A lone tryptophan stands among the arginines, glutamates and short loops of this binding site on S-adenosylmethionine tRNA ribosyltransferase from Xanthomonadales. The binder is a nanobody. Every structure and every verdict on binding here comes from computation, with no laboratory measurement behind it.

Target, possibly a single domain of the protein: MSARTRECLLALLRDNRDAGICPSEAARELAGQLGTEWRDLMRPVRLVAAELAREGRLEIRQDGKRVDILDARGPLRLHYRGW

Starting nanobody: QVQLQESGGGLVQAGGSLRLSCAASGRTFSKLALGWYRQAPGKERELVATILPRGRTIYADSVRGRFTIARDNAKNTVYLQMNSLNPEDTAVYYCNADLMLGDDDNYETYWGQGTQVTVSS

Structure prediction before any mutation:
């Protein structure tokens, strides 16, 4: 689960460098791969996103501004930081 | 406050094609994540395809390459083109809309009444 979620998230981030993605987009993509309900994948996706942010592999933005995951409320965009 | 009405279901032979349509009412069509789910007898409802407000499409692996989802914002309609149908695609297909109200955990979900697709061998 964790490794598949990580790979899915990184692939989506690389493919959407300009606009980024929201966590629900990743959850929906992973749900399509696993044949499960995307709403149930939101928590795993957020946890992996937080891990990737701590590693410097993505950044979290709100209203176009860089934010810390712990400070964020409301809609978020995840943007790729790796190459 | 979204109402969804499906059409286009029916009986088709294996290898055939159908196109499902779902008309949506309401002022928020361009903000909806629109999609199709299906439920076969004795099985749980499963995702078939979703098209997001920005146009990104997502497909279940079981239909990828055979089904295409598209939206027409001028007609407030989402379509599912189903090609190369097989008997395992037999199910009631439900149009779905999700209106995201803020963060990813705050949304309203709407469903159509469903349309039967039957694929005979």
């Amino acid at each position: 689960m964790s490794a598949r979620t990580r790979e899915c998230l990184l692939a989506l981030l690389r493919d959407n460098r300009d606009a980024g993605i929201c966590p629900s987009e990743a959850a929906r993509e992973l749900a399509g791969q696993l044949g499960t309900e995307w709403r149930d994948l939101m928590r795993p996706v957020r946890l992996v996103a937080a891990e990737l942010a701590r590693e410097g592999r993505l950044e979290i933005r709100q209203d176009g501004k860089r934010v810390d995951i712990l400070d964020a409320r409301g809609p978020l965009r995840l943007h790729y930081r790796g190459w | 406050q979204v109402q969804l009405q499906e059409s286009g279901g029916g009986l088709v032979q294996a290898g055939g094609s159908l196109r499902l349509s779902c008309a949506a009412s309401g002022r928020t069509f361009s903000k909806l994540a629109l999609g199709w789910y299906r439920q076969a007898p004795g099985k749980e409802r499963e995702l078939v395809a979703t098209i997001l407000p920005r146009g990104r499409t997502i497909y279940a692996d079981s239909v990828r390459g055979r089904f295409t989802i598209a939206r027409d914002n001028a007609k407030n309609t989402v379509y599912l083109q189903m090609n190369s149908l097989n008997p395992e695609d037999t199910a009631v297909y439900y149009c779905n809309a999700d209106l995201m109200l803020g963060d990813d955990d705050n949304y309203e979900t709407y469903w159509g009444q469903g349309t039967q697709v039957t694929v005979s061998s």

Numbering runs sequentially along each chain instead of following an antibody scheme. The nanobody initially meets the target mostly through its CDR2 and CDR3 loops. Each candidate carries edits to the incumbent, the best nanobody so far.

Problem: Binder Ala33 in CDR1 grazes target Arg28, and Tyr59 in CDR2 grazes target Gly32. What does p.Ala33Gln/p.Tyr59Pro do?

Solution: It is predicted to weaken binding. No reliable pose emerges, so the new contacts are unknown. Proline may distort the CDR2 backbone, but either edit could be responsible.

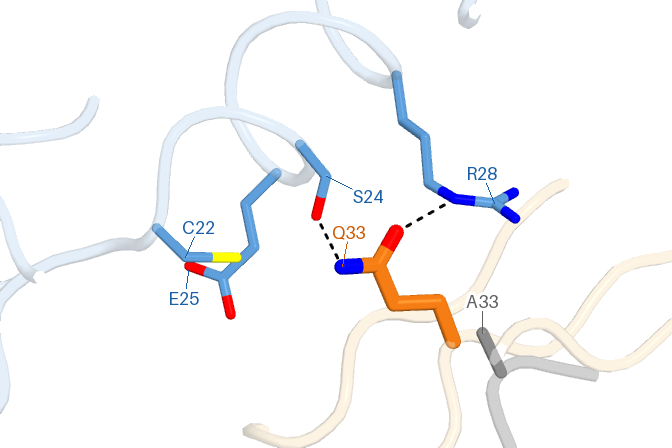
The p.Ala33Gln edit near target Glu25 and Arg28, with the old side chain gray, the new one orange and target residues blue. These views use one predicted model apiece and draw its polar contacts as dashes; some don't hold up in repeat predictions, and the text doesn't count them.

Problem: In CDR3, Gly102 brushes target Pro75, while Asp104 rests against target Pro23, Ser24 and Met42. How does p.Gly102Leu/p.Asp104Pro fare?

Solution: It comes out behind in the prediction, and its placement is uncertain. Removing a flexible glycine while adding a rigid proline may keep the loop from fitting the site.

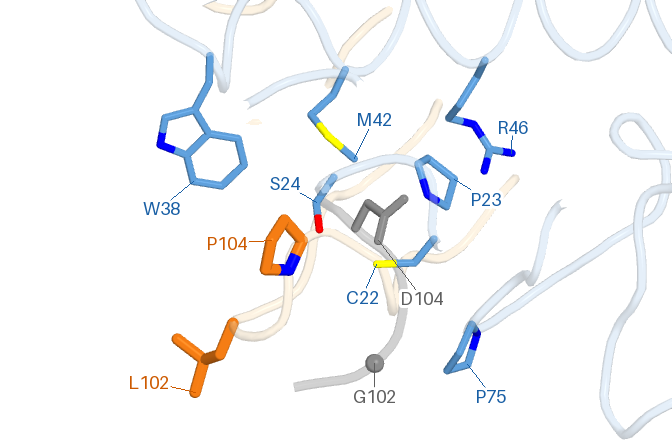
The p.Gly102Leu/p.Asp104Pro edits with target Pro23, Ser24, Met42 and Pro75.

Problem: Binder Gly102 lies at the edge of target Pro75, and Tyr107, also in CDR3, leans on target Trp38. What follows from p.Gly102Glu/p.Tyr107Trp?

Solution: The pair is predicted to boost binding, and this candidate becomes the incumbent. Binder Trp107 contacts target Ser24 as well as Trp38, while Glu102 only skims target Gly74 and Pro75. Binder Asp104 gains contact with target Cys22 and a hydrogen bond to Ser24. The broader indole ring plausibly fills the site better, though neither edit is tested alone.

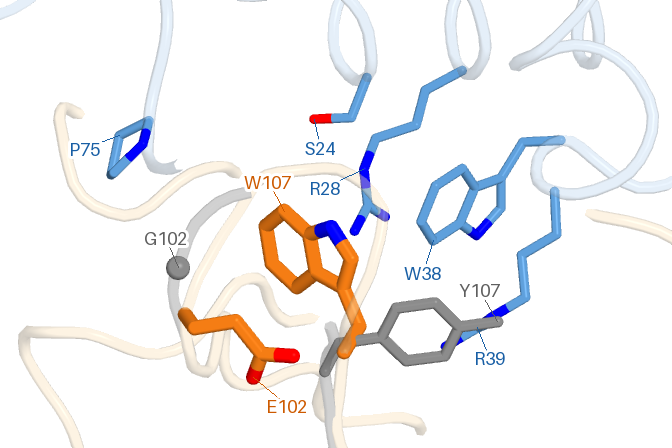
The p.Gly102Glu/p.Tyr107Trp edits with target Ser24, Trp38 and Pro75.

Problem: Binder Asp104 now touches target Cys22, Pro23 and Met42 and hydrogen-bonds to Ser24. Thr109 in CDR3 hydrogen-bonds to target Arg39. What is the effect of p.Asp104Asn/p.Thr109Ser?

Solution: It is predicted to destabilize the complex. Both edits are chemically modest, and without a dependable pose there are no contacts to explain the loss.

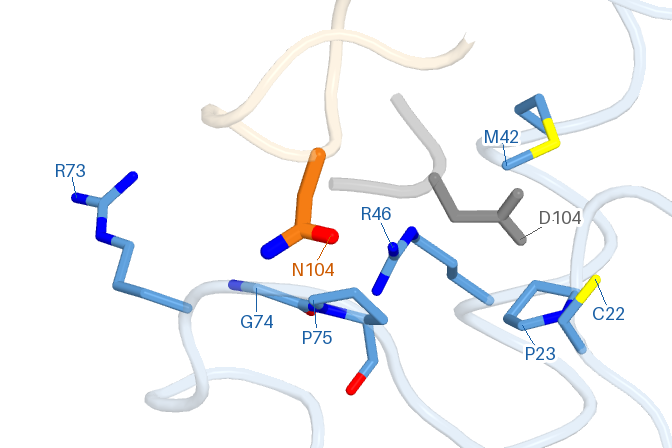
The p.Asp104Asn edit overlaid on the earlier design's pose, near target Cys22, Pro23 and Met42.

Problem: Leu52 in CDR2 lies against target Glu25, and binder Thr109 bonds to target Arg39. How does p.Leu52Ile/p.Thr109Ser compare?

Solution: It comes out ahead in the prediction, and both edits are kept. Each new residue retains its predecessor's contact. Binder Arg54 gains a hydrogen bond to target Asn16 and a salt bridge to Glu25, and the backbone of binder Trp107 bonds to target Arg39, although binder Asp104 leaves target Met42. Small changes in shape may let neighboring residues settle more favorably.

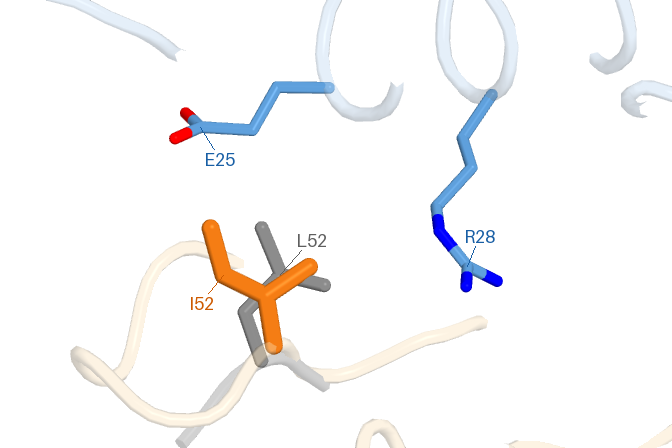
The p.Leu52Ile edit beside target Glu25 and Arg28.

Problem: Binder Ala33 just reaches target Arg28, while Asp98 in CDR3 forms salt bridges with target Arg28 and Arg39. What happens with p.Ala33Gln/p.Asp98Trp?

Solution: It is predicted to diminish binding sharply, and no trustworthy pose is found. Replacing a small acid between two arginines with a bulky neutral ring is the likely cause, though Gln33 may contribute.

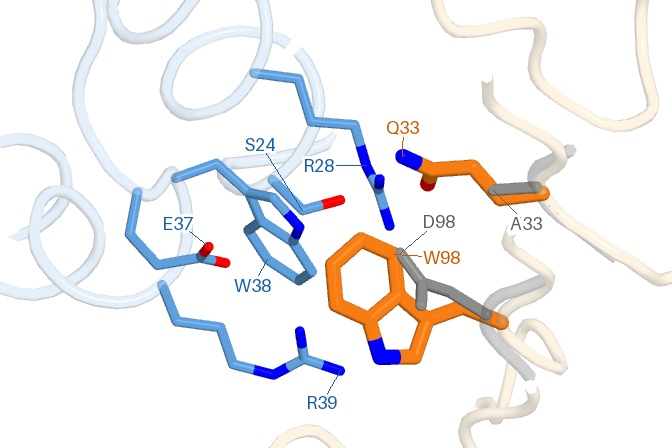
The p.Ala33Gln/p.Asp98Trp edits overlaid on the earlier design's pose, with target Arg28, Trp38 and Arg39.

Problem: Binder Asp98 pairs with those same arginines, and Glu102 skims target Gly74 and Pro75. Where does p.Asp98Val/p.Glu102Gln land?

Solution: It comes out far behind in the prediction, with no settled pose. Valine is much smaller than tryptophan, so the two results together suggest that the missing negative charge at 98 matters more than bulk.

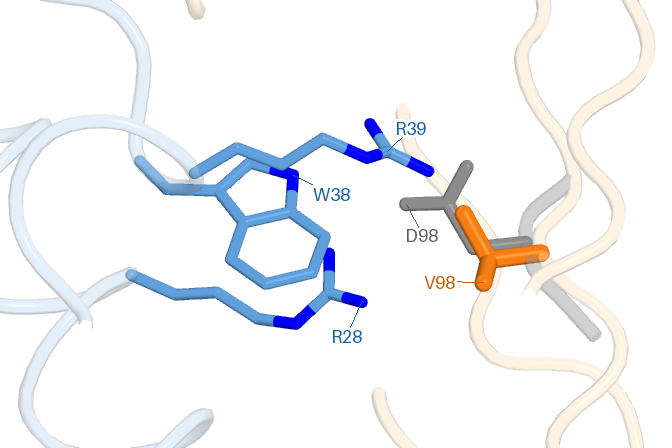
The p.Asp98Val edit overlaid on the earlier design's pose, with target Arg28, Trp38 and Arg39.

Problem: Binder Asp104 hydrogen-bonds to the side chain and backbone of target Ser24, and binder Ser109 to target Arg39. What does p.Asp104Glu/p.Ser109Gly do?

Solution: It is predicted to be harmful. Glu104 keeps both bonds and touches target Cys22 and Pro23, but Gly109 hardly reaches target Arg39. Losing the hydroxyl at 109 is a plausible cause, although the longer acid may also carry a cost.

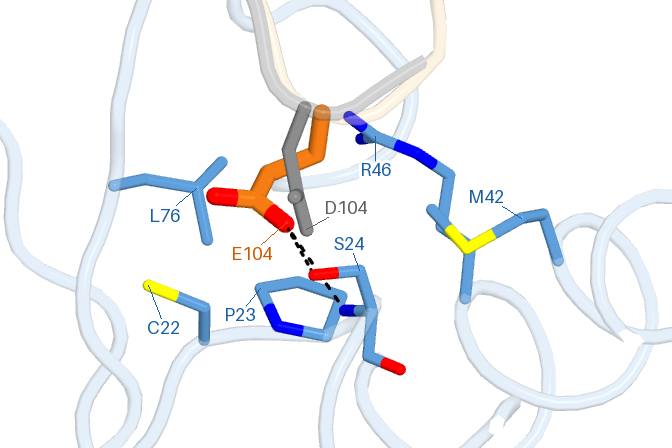
The p.Asp104Glu edit with target Cys22, Pro23 and Ser24.

Problem: Binder Ala33 grazes target Arg28. Arg56 in CDR2 forms salt bridges with target Glu25 and Glu29 and bonds to the Glu25 backbone. How does p.Ala33Ile/p.Arg56Pro fare?

Solution: It is predicted to weaken binding greatly and cannot be placed reliably. Proline removes a positive charge facing two acids and constrains the backbone, which probably hurts. The effect of Ile33 cannot be separated out.

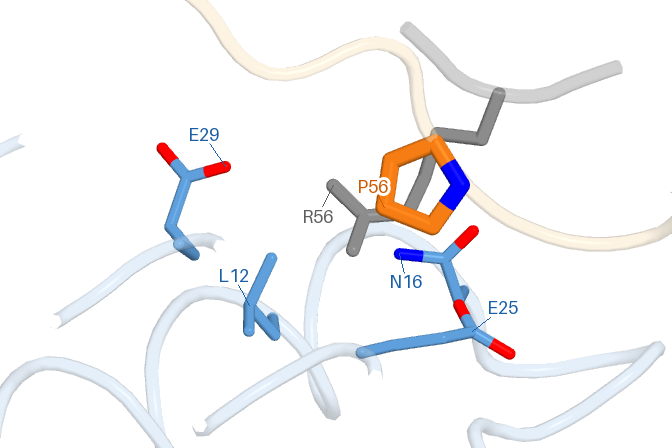
The p.Arg56Pro edit overlaid on the earlier design's pose, near target Glu25 and Glu29.

Problem: Binder Ala33 makes only glancing contact with target Arg28, and binder Asp104 is hydrogen-bonded to target Ser24. What comes of p.Ala33Tyr/p.Asp104Asn?

Solution: It is predicted to strengthen binding greatly and becomes the incumbent. Tyr33 lies against target Arg28. Asn104 trades target Ser24 for Pro23, Pro75 and Leu76, hydrogen-bonding to the Leu76 backbone. Binder Arg54 gives up its bonds to target Asn16 and Glu25 and touches Ala19, while binder Trp107 gains target Cys22 and loses its backbone bond to Arg39.

An aromatic ring suits arginine's flat guanidinium group, and an amide can donate a hydrogen bond where a carboxylate cannot. Since Asn104 also appears in an earlier losing candidate, its value may depend on its surroundings.

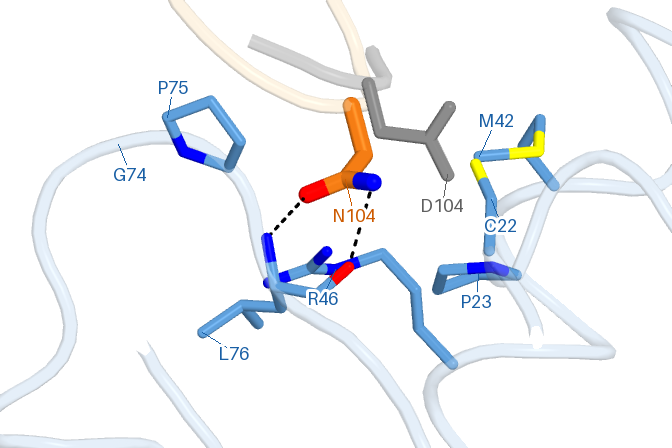
The p.Asp104Asn edit with target Pro23, Pro75 and Leu76.

Problem: Neither Lys31 in CDR1 nor Glu108 in CDR3 has a lasting contact with the target. What is the effect of p.Lys31Glu/p.Glu108Leu?

Solution: It is predicted to be harmless but no improvement, so the incumbent stays. Neither new residue engages the target, which probably explains the tolerance. Binder Asn104 adds contact with target Cys22 to no evident benefit.

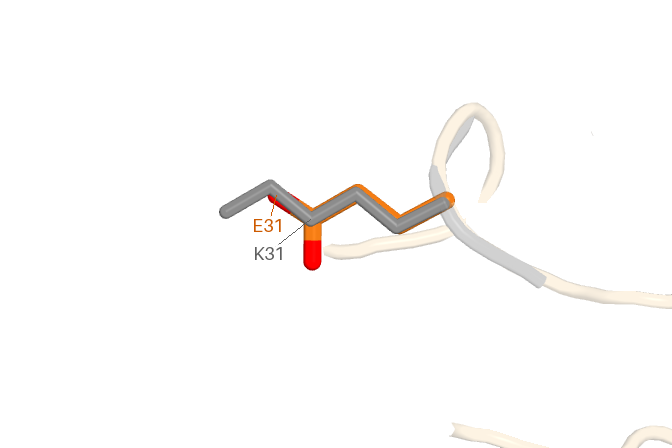
The p.Lys31Glu edit, with no target residue near enough to draw.

Problem: Binder Asn104 nestles against target Pro23, Pro75 and Leu76, and its CDR3 neighbor Asp105 forms a salt bridge with target Arg46. What does p.Asn104Trp/p.Asp105Val do?

Solution: It is predicted to destabilize the complex severely. Trp104 touches target Gly74 and Pro75 but lacks the Leu76 hydrogen bond, and Val105 holds no contact. Binder Arg54, Met100 and Asp103 also lose target Ala19, Pro75 and Gly74, respectively. Hydrophobic bulk apparently cannot replace these polar links.

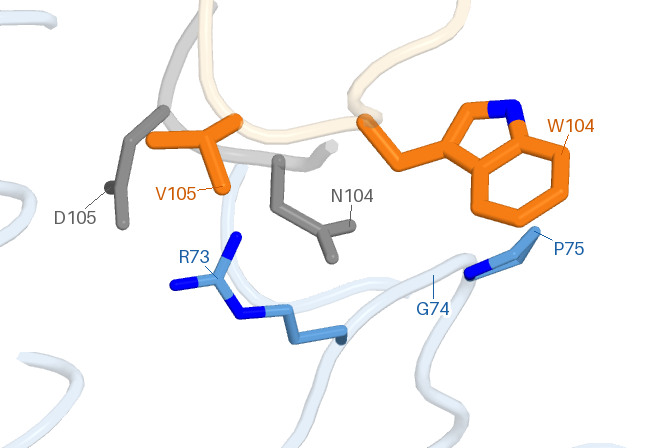
The p.Asn104Trp/p.Asp105Val edits, with the old binder overlaid on the new pose, near target Arg73, Gly74 and Pro75.

Problem: Ile58 in CDR2 rests on target Arg28 and Glu29, and binder Asp105 pairs with target Arg46. How does p.Ile58Val/p.Asp105Tyr compare?

Solution: The prediction puts it far behind, with its pose unresolved. Tyrosine cannot supply the salt bridge, and valine offers less surface to the target helix. Either loss could matter.

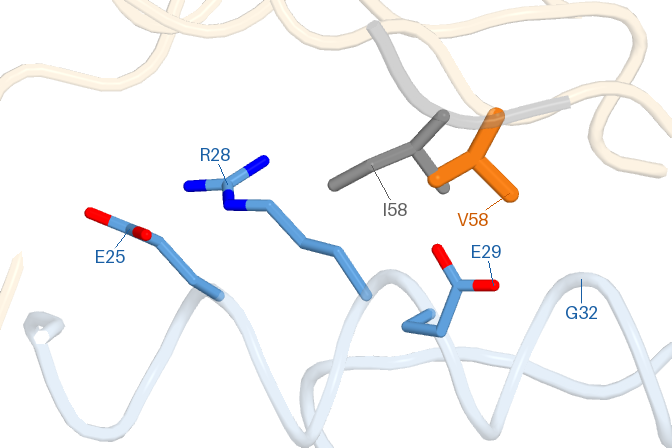
The p.Ile58Val edit beside target Arg28 and Glu29.

Problem: In CDR3, Leu99 and Glu108 both lack a consistent target partner. What follows from p.Leu99Glu/p.Glu108Leu?

Solution: It comes out about level in the prediction, and the incumbent is retained. Glu99 finds no partner, Leu108 only brushes target Arg39, and binder Asn104 picks up target Cys22. Both edited positions seem peripheral to the interface.

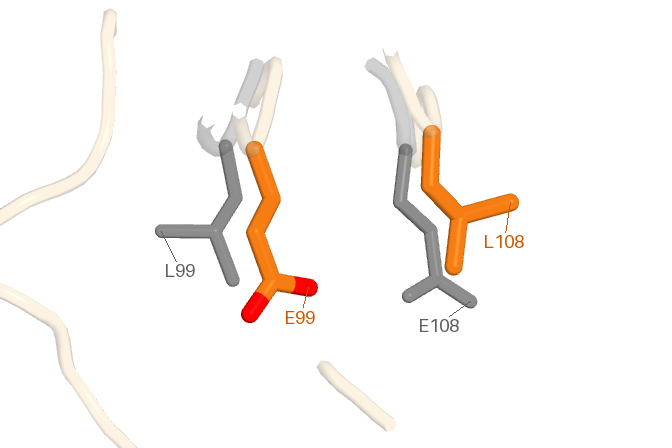
The p.Leu99Glu/p.Glu108Leu edits, with no target residue within drawing range.

Problem: Asp103 in CDR3 sits against target Gly74, and binder Asp105 bridges to target Arg46. What happens with p.Asp103Arg/p.Asp105Pro?

Solution: It is predicted to diminish binding. Neither new residue keeps a target contact, and binder Asn104 loses target Pro23, Pro75 and the Leu76 hydrogen bond. A new hydrogen bond from binder Tyr37 to target Trp38 does not compensate. Altered charge and a stiffer backbone may draw this stretch of CDR3 away.

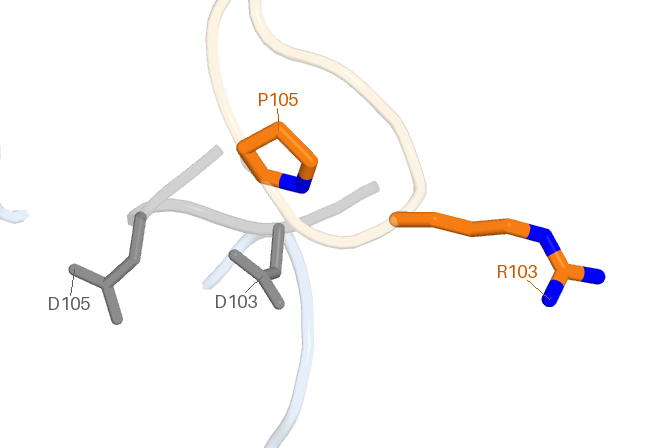
The p.Asp103Arg/p.Asp105Pro edits, with the old binder overlaid on the new pose and no target residue close enough to show.

Problem: Binder Asn104 touches target Pro23 and Pro75 and bonds to the Leu76 backbone, while binder Glu108 has no regular partner. Where does p.Asn104Asp/p.Glu108Tyr land?

Solution: It is predicted to be very harmful, and no credible pose results. Position 108 tolerates leucine, so suspicion falls on Asp104, though tyrosine could also interfere. Aspartate serves in earlier incumbents but may fit poorly in the arrangement adopted with Tyr33.

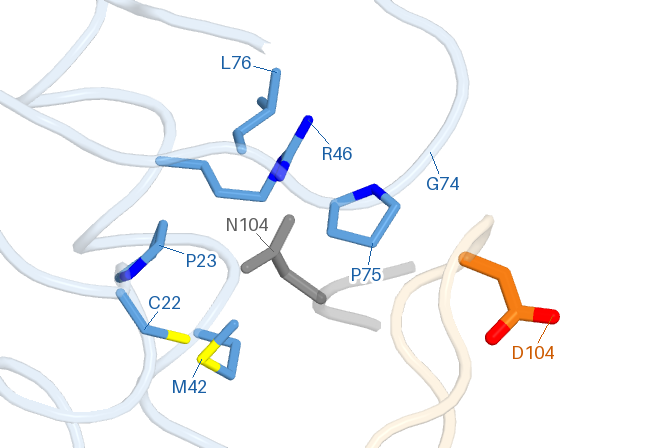
The p.Asn104Asp edit overlaid on the earlier design's pose, with target Pro23, Pro75 and Leu76.

Problem: Binder Ile58 contacts target Arg28 and Glu29, and binder Trp107 spans target Cys22, Ser24, Trp38 and Arg39. How does p.Ile58Arg/p.Trp107Gln fare?

Solution: It is predicted to weaken binding drastically, leaving the pose in doubt. Glutamine lacks the indole's broad surface, and Arg58 could be repelled by target Arg28, so both edits may contribute.

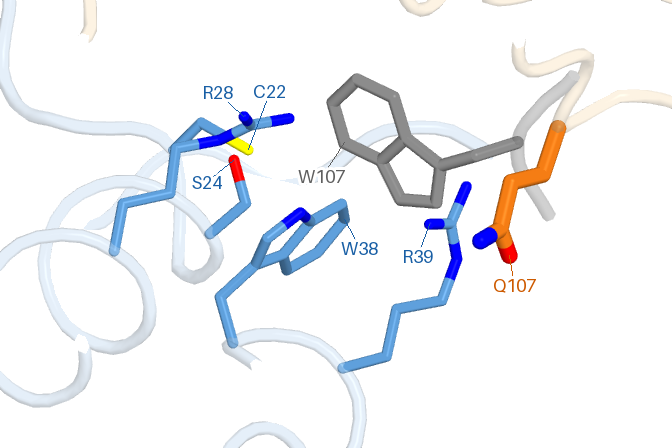
The p.Trp107Gln edit overlaid on the earlier design's pose, with target Cys22, Ser24, Trp38 and Arg39.

The best design overall carries p.Ala33Tyr/p.Leu52Ile/p.Gly102Glu/p.Asp104Asn/p.Tyr107Trp/p.Thr109Ser. It comes out far ahead of the starting nanobody in the prediction, with a confidently modelled interface.

Final nanobody: QVQLQESGGGLVQAGGSLRLSCAASGRTFSKLYLGWYRQAPGKERELVATIIPRGRTIYADSVRGRFTIARDNAKNTVYLQMNSLNPEDTAVYYCNADLMLEDNDNWESYWGQGTQVTVSS

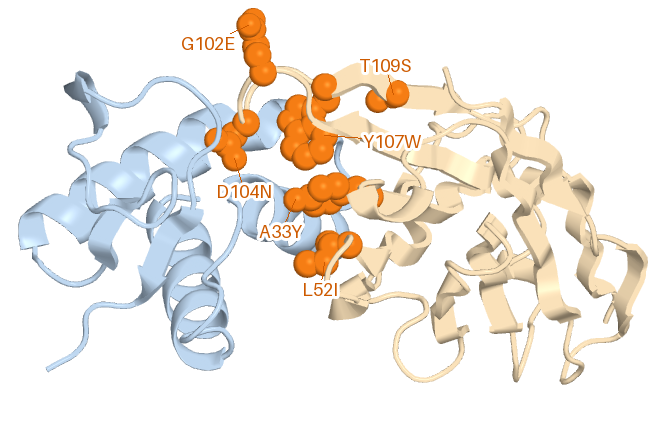
The whole final complex, with the target pale blue, the binder pale orange and side chains that differ from the start as orange spheres.

The predictions favor a binder that complements this target's charges. That means acids at binder 98 and 105, facing target Arg28 and Arg46, and arginines at binder 56 and framework position 64, facing target Glu25 and Glu29. They also favor broad packing surfaces: tyrosine at 33 against target Arg28, tryptophan at 107 against target Trp38, and isoleucines at 52 and 58 along the helix bearing target Glu25 and Arg28. Hydrogen bonds complete the fit, with asparagine at 104 (in the company of Tyr33) reaching the backbone of target Leu76, and a small hydroxyl side chain at 109 reaching target Arg39.

Because the edits come in pairs, these individual preferences are inferences. Binder positions 31, 99 and 108 appear to allow some variation. The predictions disfavor removing the salt bridges at 56, 98 and 105, giving up the aromatic ring at 107, and putting proline into the contacting stretches of CDR2 or CDR3.